How can a small protein cover a greasy patch while satisfying the charges around it? On KdsC, a bacterial 3-deoxy-D-manno-octulosonate 8-phosphate phosphatase, the site combines leucines, prolines and alanines with acidic residues, a serine, a histidine and an arginine. Burying nonpolar surface is generally favorable, but polar groups that lose their water need new partners.

The target sequence is: MDRLQPGAVPAGRAVSDSGGFPAPVLERAARVVLVSFDVDGVLTDGRIVYSERGDEIKAFHVQDGSAIKMLQAEGVQCAIITGRTSTIVERRAGELGVAHVHQGVEDKASVLEALLARLGIDADRAAHVGDDLPDLPAFAAVGLAIGVPNGHPAALARTHYVTRTAGGQGVAREVCELVLRARGRWSYGP

The starting design, a 66-residue minibinder with two helices joined by a loop, is: MSLLRTYLAIRAARRASRQYRAAHPSAGDRPAHGGGRMTADEYFDRIEARYERRLEREEREEEEQQ

The predicted pose of the binder on its target:
Amino acid sequence: MDRLQPGAVPAGRAVSDSGGFPAPVLERAARVVLVSFDVDGVLTDGRIVYSERGDEIKAFHVQDGSAIKMLQAEGVQCAIITGRTSTIVERRAGELGVAHVHQGVEDKASVLEALLARLGIDADRAAHVGDDLPDLPAFAAVGLAIGVPNGHPAALARTHYVTRTAGGQGVAREVCELVLRARGRWSYGP
Amino acid sequence: MSLLRTYLAIRAARRASRQYRAAHPSAGDRPAHGGGRMTADEYFDRIEARYERRLEREEREEEEQQ
């Protein structure tokens, strides 16, 4: 149980270490045991970058790498479900120990539902982080739908929470903090 | 029931997309990100049809279980 100090943290007292997250969002996050991430526009800033030779380049944030490892160390499974196909994504997922990688996906809800069934996870114990119209079916398939501020307005309208952090700037770090604070497992500072 | 809820959510999102485009004519029918060439209406046509077929299959299977 966290102790409040005068002037230190202006957070909701019902969960003691809310980190400024809204109480209804924390209630949903407390159930989460799997987080599914889109890549482009979530783990990246959504830009397509080419080398001079025409090779595609993706830029990931190091805090997202640490956050995905923290989630997994706390028993929260992480998945990547993306509409594009990229060997860069396979490499990054391998570096992070992400076992559930699905690329080239048109219907993200179908893939996510199949994954949850295989793992024996109820939909209300899953979260999905996305930014665009292809994420809408996944948002409807989970108990915690999370958007990013750079996301498409129609997609954001169907989320429970929109991160303060933009895609490519540490979104998974913010999601990690949300989930771990909600579960009483956040020990990395205010 | 979650299949129907997902379908209805997709229909609601399509309405929101159309409202957004009406308020921002320069945005056109294209998806928000720069890598896609499919218009928003083309995307919604495809995903709605997929869910309609899934709902029809589910209904048929329920009838067969009676």

Every structure and outcome here reflects a computed view of the interface, and none is a laboratory measurement. Each trial mutates the parent sequence, meaning the best design so far, and is compared with it.

## Trial 1: Position 43

Q: Is Tyr43 to Asp expected to improve, impair or maintain binding?

A: It likely impairs it. In the parent sequence, Tyr43 on helix 2 rests against the target's Leu133 and Pro134. The variant cannot be placed reliably, but a short, charged side chain is plausibly a poor cover for these nonpolar residues. The mutation is dropped.

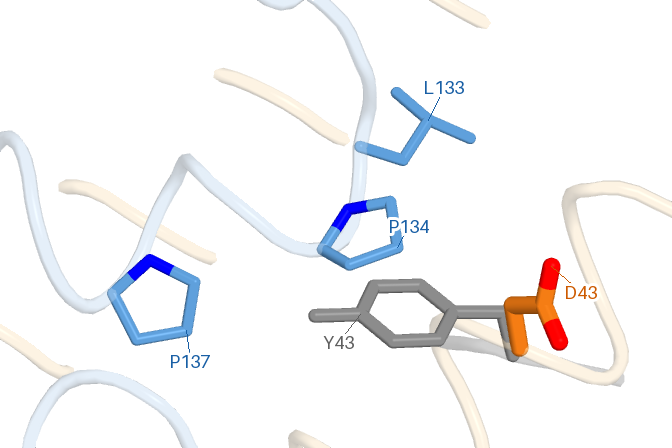
Tyr43 to Asp, laid onto the parent's pose, with the old side chain gray, the new one orange, and target Leu133, Pro134 and Pro137 blue. Dashes in these pictures mark polar contacts in a single prediction; a bond that most other predictions lack is treated as absent in the text.

## Trial 2: Positions 5, 20 and 47

Q: Is predicted binding preserved with Arg5 to Gly, Tyr20 to Gly and Ile47 to Leu?

A: No, it is reduced, and the parent sequence stays. Before mutation, Tyr20 lies against target Pro153, Ile47 meets target Asp107 and Pro137, and Arg5 has no consistent partner. The new contacts are uncertain. Glycine removes side-chain packing and may loosen helix 1, though no mutation is tested alone.

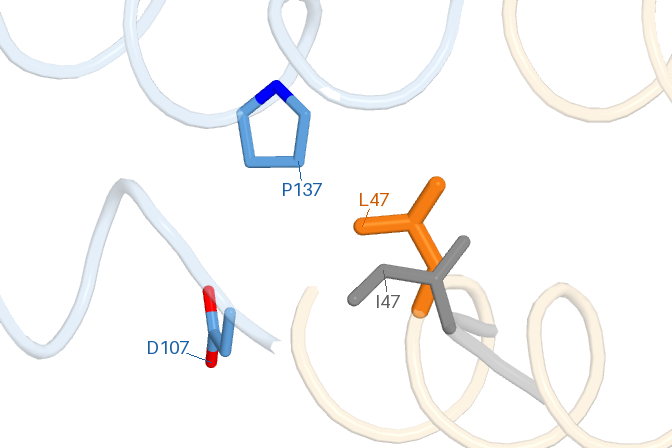
Ile47 to Leu beside target Asp107 and Pro137.

## Trial 3: Position 51

Q: Assume Tyr51 to Phe is introduced. Is binding predicted to drop?

A: Yes, a drop is predicted, so Tyr51 stays. It both leans on target Asp107 and hydrogen-bonds to it. Phenylalanine keeps the ring without the hydroxyl, suggesting that a polar group helps here, although the variant has no dependable pose to confirm this.

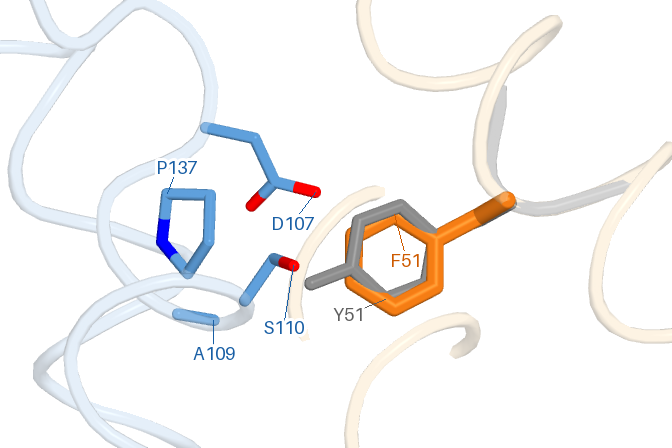
Tyr51 to Phe, laid onto the parent's pose, near target Asp107, Ser110 and Pro137.

## Trial 4: Positions 50 and 51

Q: How does the variant with Arg50 to Lys and Tyr51 to Gln compare with the parent sequence?

A: It falls behind in predicted binding and is discarded. Both original residues engage target Asp107, Arg50 through a salt bridge. Changing them together may disturb that arrangement, but the new geometry is unresolved and their effects cannot be separated.

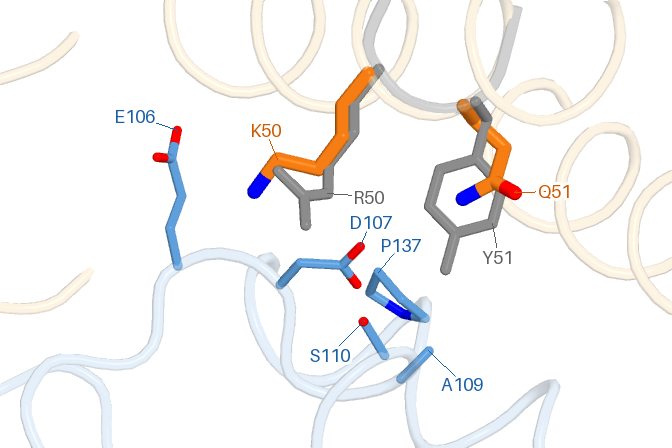
Arg50 to Lys and Tyr51 to Gln, laid onto the parent's pose, near target Glu106, Asp107 and Ser110.

## Trial 5: Position 51

Q: If I introduce Tyr51 to Arg, does predicted binding go down?

A: Yes, it drops, and the parent sequence stands. Arginine could in principle replace tyrosine's hydrogen bond to target Asp107 with a salt bridge, but no trustworthy placement emerges. Opposite charge alone appears insufficient.

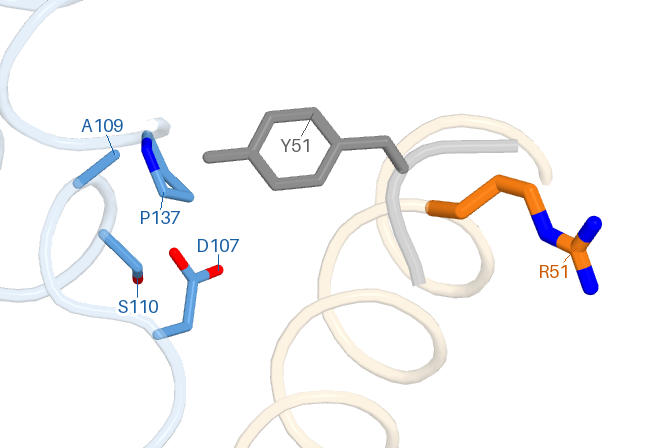
Tyr51 to Arg, laid onto the parent's pose, near target Asp107, Ala109 and Ser110.

## Trial 6: Positions 19 and 47

Q: Do Gln19 to Glu and Ile47 to Leu improve predicted binding?

A: No, it stays about the same, and neither is kept. Gln19 has no regular target contact, and leucine retains the nonpolar bulk that Ile47 sets against target Asp107 and Pro137. That may explain the tolerance, though the variant's contacts are unknown.

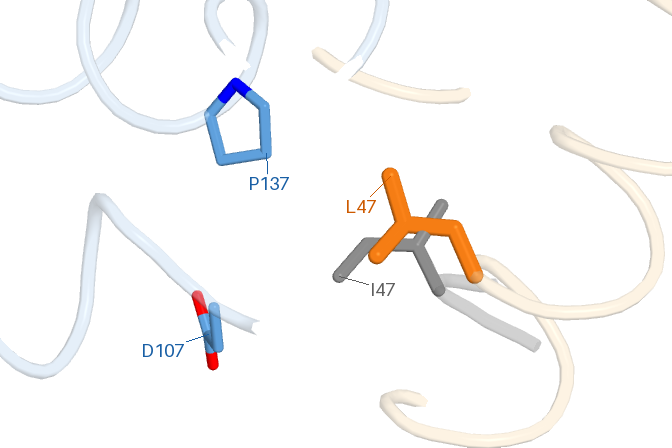
Ile47 to Leu with target Asp107 and Pro137.

## Trial 7: Positions 6 and 10

Q: Estimate whether Thr6 to Glu with Ile10 to Phe improves, impairs or maintains binding.

A: The pair likely impairs it and is dropped. Thr6 sits against target Ala140, and Ile10 against target Pro137. Added charge or bulk could fit poorly against these small nonpolar residues, but without a settled pose the cause remains open.

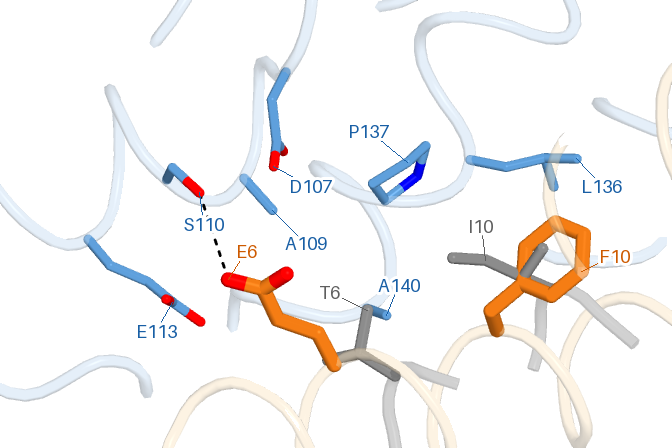
Thr6 to Glu and Ile10 to Phe near target Leu136, Pro137 and Ala140.

## Trial 8: Positions 5, 32 and 54

Q: Is binding preserved with Arg5 to Lys, Ala32 to Gly and Arg54 to Lys?

A: Yes, it is predicted to be essentially preserved, and the parent sequence stays. Arg54 forms salt bridges with target Asp107 and Glu113, Ala32 only grazes target Asp132, and Arg5 lacks a stable partner. Retaining positive charge may suffice, although the variant's placement is uncertain.

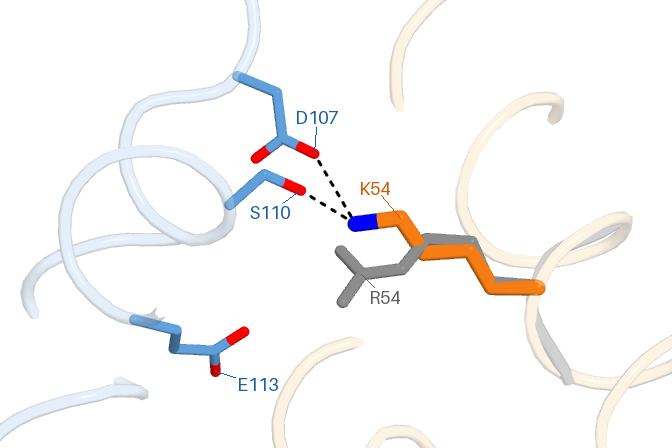
Arg54 to Lys near target Asp107, Ser110 and Glu113.

## Trial 9: Position 46

Q: Suppose we change Arg46 to Lys. Is binding predicted to drop?

A: No, it is predicted to stay level, and Arg46 is retained. Lysine could plausibly reproduce its salt bridge with target Glu106, but the modelled complex is too uncertain to show it.

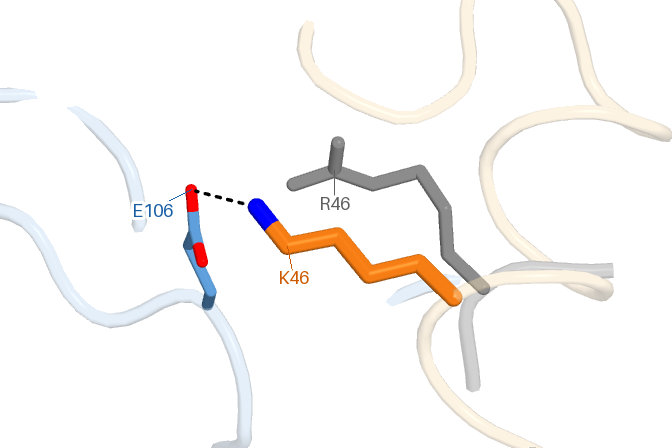
Arg46 to Lys beside target Glu106.

## Trial 10: Positions 5, 6 and 35

Q: How does the variant with Arg5 to Ile, Thr6 to Asn and Gly35 to Gln stack up against the parent sequence?

A: It trails in predicted binding and is set aside. Thr6 originally contacts target Ala140, Gly35 brushes target Ile48 and Arg84, and Arg5 has no lasting contact. Losing threonine's methyl group may cost packing, but three simultaneous mutations and an unresolved pose prevent assigning blame.

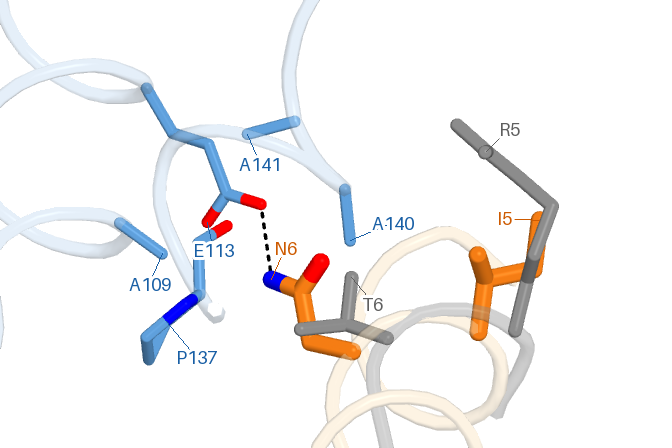
Thr6 to Asn and Arg5 to Ile near target Pro137, Ala140 and Ala141.

## Trial 11: Position 17

Q: If I introduce Ser17 to Tyr, does predicted binding go down?

A: No, it goes up, and Tyr17 joins the parent sequence. Serine scarcely reaches target His152 and Ala154, whereas tyrosine packs against both, probably filling unused space. Elsewhere, binder Ala13 gains contact with target Arg158, and binder Arg54 trades its salt bridge with target Glu113 for a hydrogen bond to Ser110.

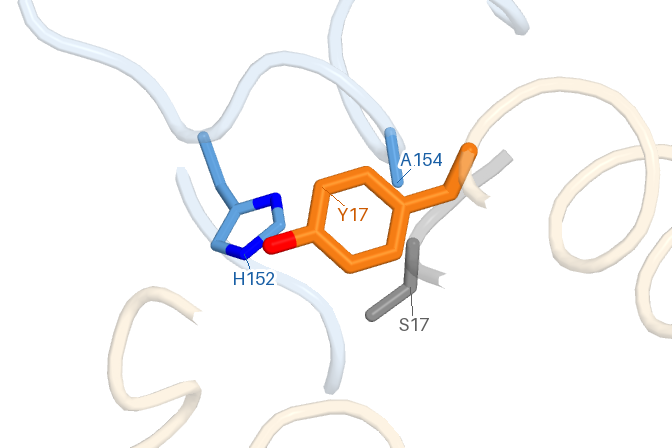
Ser17 to Tyr beside target His152 and Ala154.

## Trial 12: Positions 9 and 51

Q: Do Ala9 to Trp and Tyr51 to Met strengthen predicted binding?

A: No, it weakens, and both are dropped. Ala9 only skims target Ala140 and Arg158, while tryptophan presses against these plus Leu136 and Phe139. Met51, however, loses tyrosine's hydrogen bond to target Asp107 and finds no steady partner. Binder Arg54 also loses its bond to target Ser110, although Arg50 gains a salt bridge with target Asp107. Lost hydrogen bonds may outweigh the added packing, or tryptophan may itself fit awkwardly.

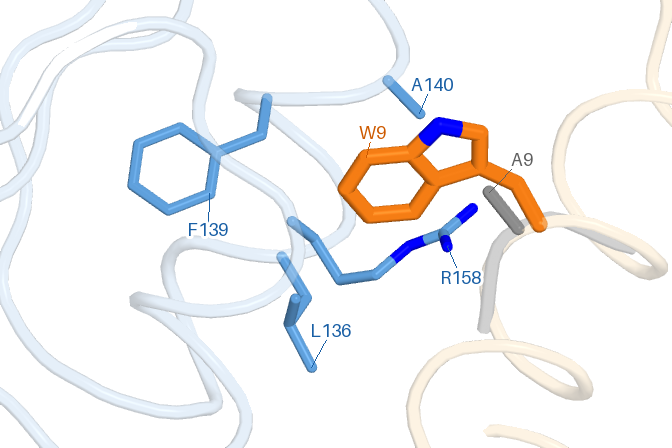
Ala9 to Trp with target Leu136, Phe139, Ala140 and Arg158.

## Trial 13: Positions 34, 37 and 51

Q: Are Gly34 to Pro, Arg37 to Asp and Tyr51 to Gln expected to improve, impair or maintain binding?

A: They likely improve it greatly, and all three are carried forward. Gln51 hydrogen-bonds to target Ser110, where tyrosine bonded to Asp107. In the loop, Pro34 gains a glancing contact with target Arg84 and Asp132, while position 37 still has no consistent partner.

The binder also shifts. Its Thr6 moves from target Pro137 and Ala140 to Ala109, its Ala9 settles against target Ala140 and Ala141, and its Ala13 leaves target Arg158. Proline may stiffen the loop, and aspartate reduces the binder's positive charge, but no mutation earns sole credit. Gln51 also appears in the losing variant of trial 4, so its value may depend on context.

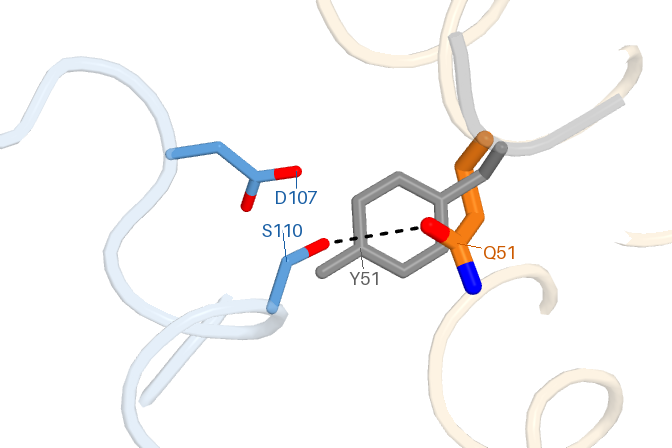
Tyr51 to Gln, with the old binder laid onto the new pose, near target Asp107 and Ser110.

## Trial 14: Positions 3 and 50

Q: Is predicted binding preserved with Leu3 to Val and Arg50 to Lys?

A: Yes, essentially, and the parent sequence stays. Lys50 keeps the salt bridge to target Glu106, and Val3 loses only a faint contact with target Glu113. Binder Ile10 gains packing against target Pro137, and Gln51 a hydrogen bond to target Asp107, without evident benefit.

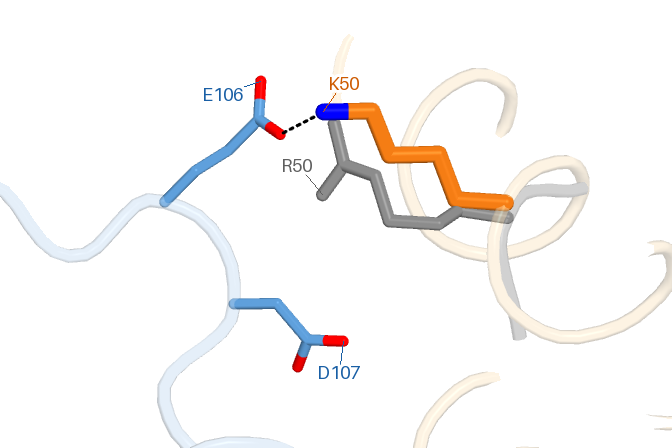
Arg50 to Lys near target Glu106 and Asp107.

## Trial 15: Positions 12 and 30

Q: Assume Ala12 to Glu and Arg30 to Glu are introduced. Is binding predicted to drop?

A: No, it is predicted to rise, and both are kept. Ala12 hardly reaches target Ala140, whereas Glu12 packs against it and forms a salt bridge with target Arg158. Glu30 gives up arginine's salt bridge with target Asp132 and its packing against Leu133, but still touches and hydrogen-bonds to target His152. Binder Ala16 now meets target Leu136, and binder Gln19 hydrogen-bonds to target Arg158. The gains along helix 1 plausibly outweigh the loop's losses, though neither mutation is isolated.

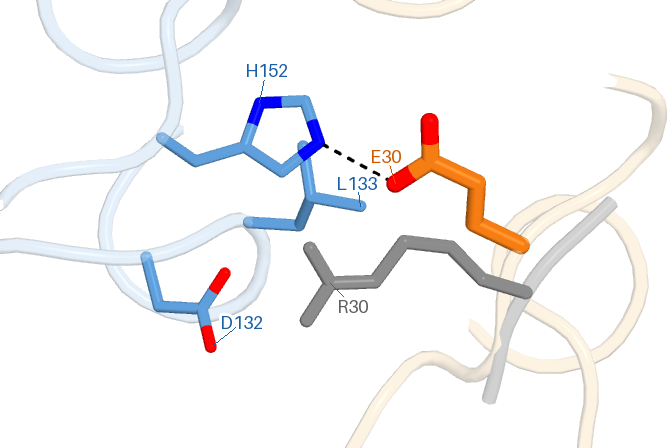
Arg30 to Glu near target Asp132, Leu133 and His152.

## Trial 16: Position 50

Q: How does Arg50 to Lys alone compare with the parent sequence?

A: It is roughly level in predicted binding, so Arg50 stays. Either side chain forms a salt bridge with target Glu106, suggesting that positive charge matters more than its exact shape in this pose.

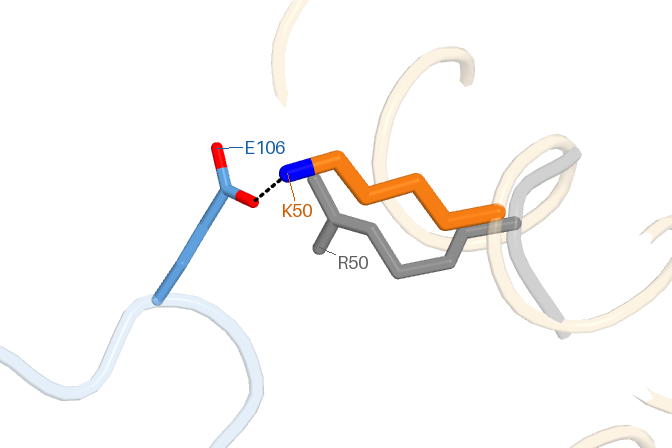
Arg50 to Lys beside target Glu106.

## What the target favors

The best design overall comes from trial 15: MSLLRTYLAIREARRAYRQYRAAHPSAGDEPAHPGGDMTADEYFDRIEARQERRLEREEREEEEQQ

It carries Ala12 to Glu, Ser17 to Tyr, Arg30 to Glu, Gly34 to Pro, Arg37 to Asp and Tyr51 to Gln. Its predicted binding is far better than the starting design's, and its interface is modelled with confidence.

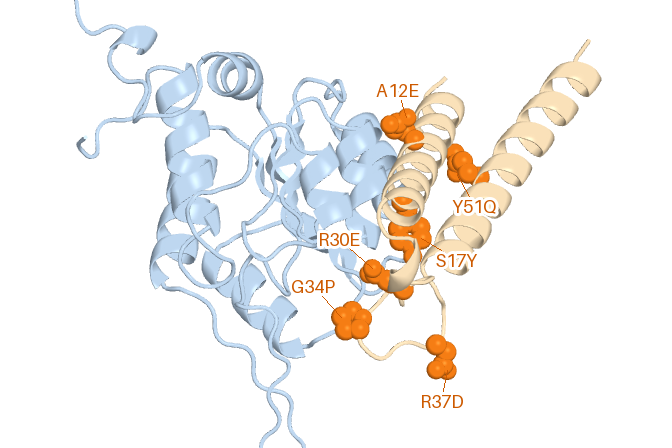
The final complex, with the target pale blue, the binder pale orange, and side chains that differ from the start as orange spheres.

The predictions favor aromatic cover for the nonpolar patch and its edge. In the final pose, binder Tyr17, the only mutation shown to help alone, lies on target Leu133, while Tyr20 covers target His152 and Ala154. Binder Tyr43 meets target Pro134 and Glu106, and Phe44 covers target Leu136 and Pro137. Small side chains at binder positions 6, 9, 13 and 16 appear to let helix 1 sit close.

Around this core, the predictions favor matched polar partners: binder Glu12 and Gln19 for target Arg158, Glu30 for target His152, and positive residues at 46 and 50 for target Glu106. Binder Gln51 pairs with target Ser110 and is favored in the company of Pro34 and Asp37.

They disfavor aspartate at binder position 43 and, in the starting design, phenylalanine or arginine at 51. With less certainty, because these mutations come in groups, they also discourage glycines in helix 1, glutamate or asparagine at 6, large aromatics at 9 or 10, and methionine at 51.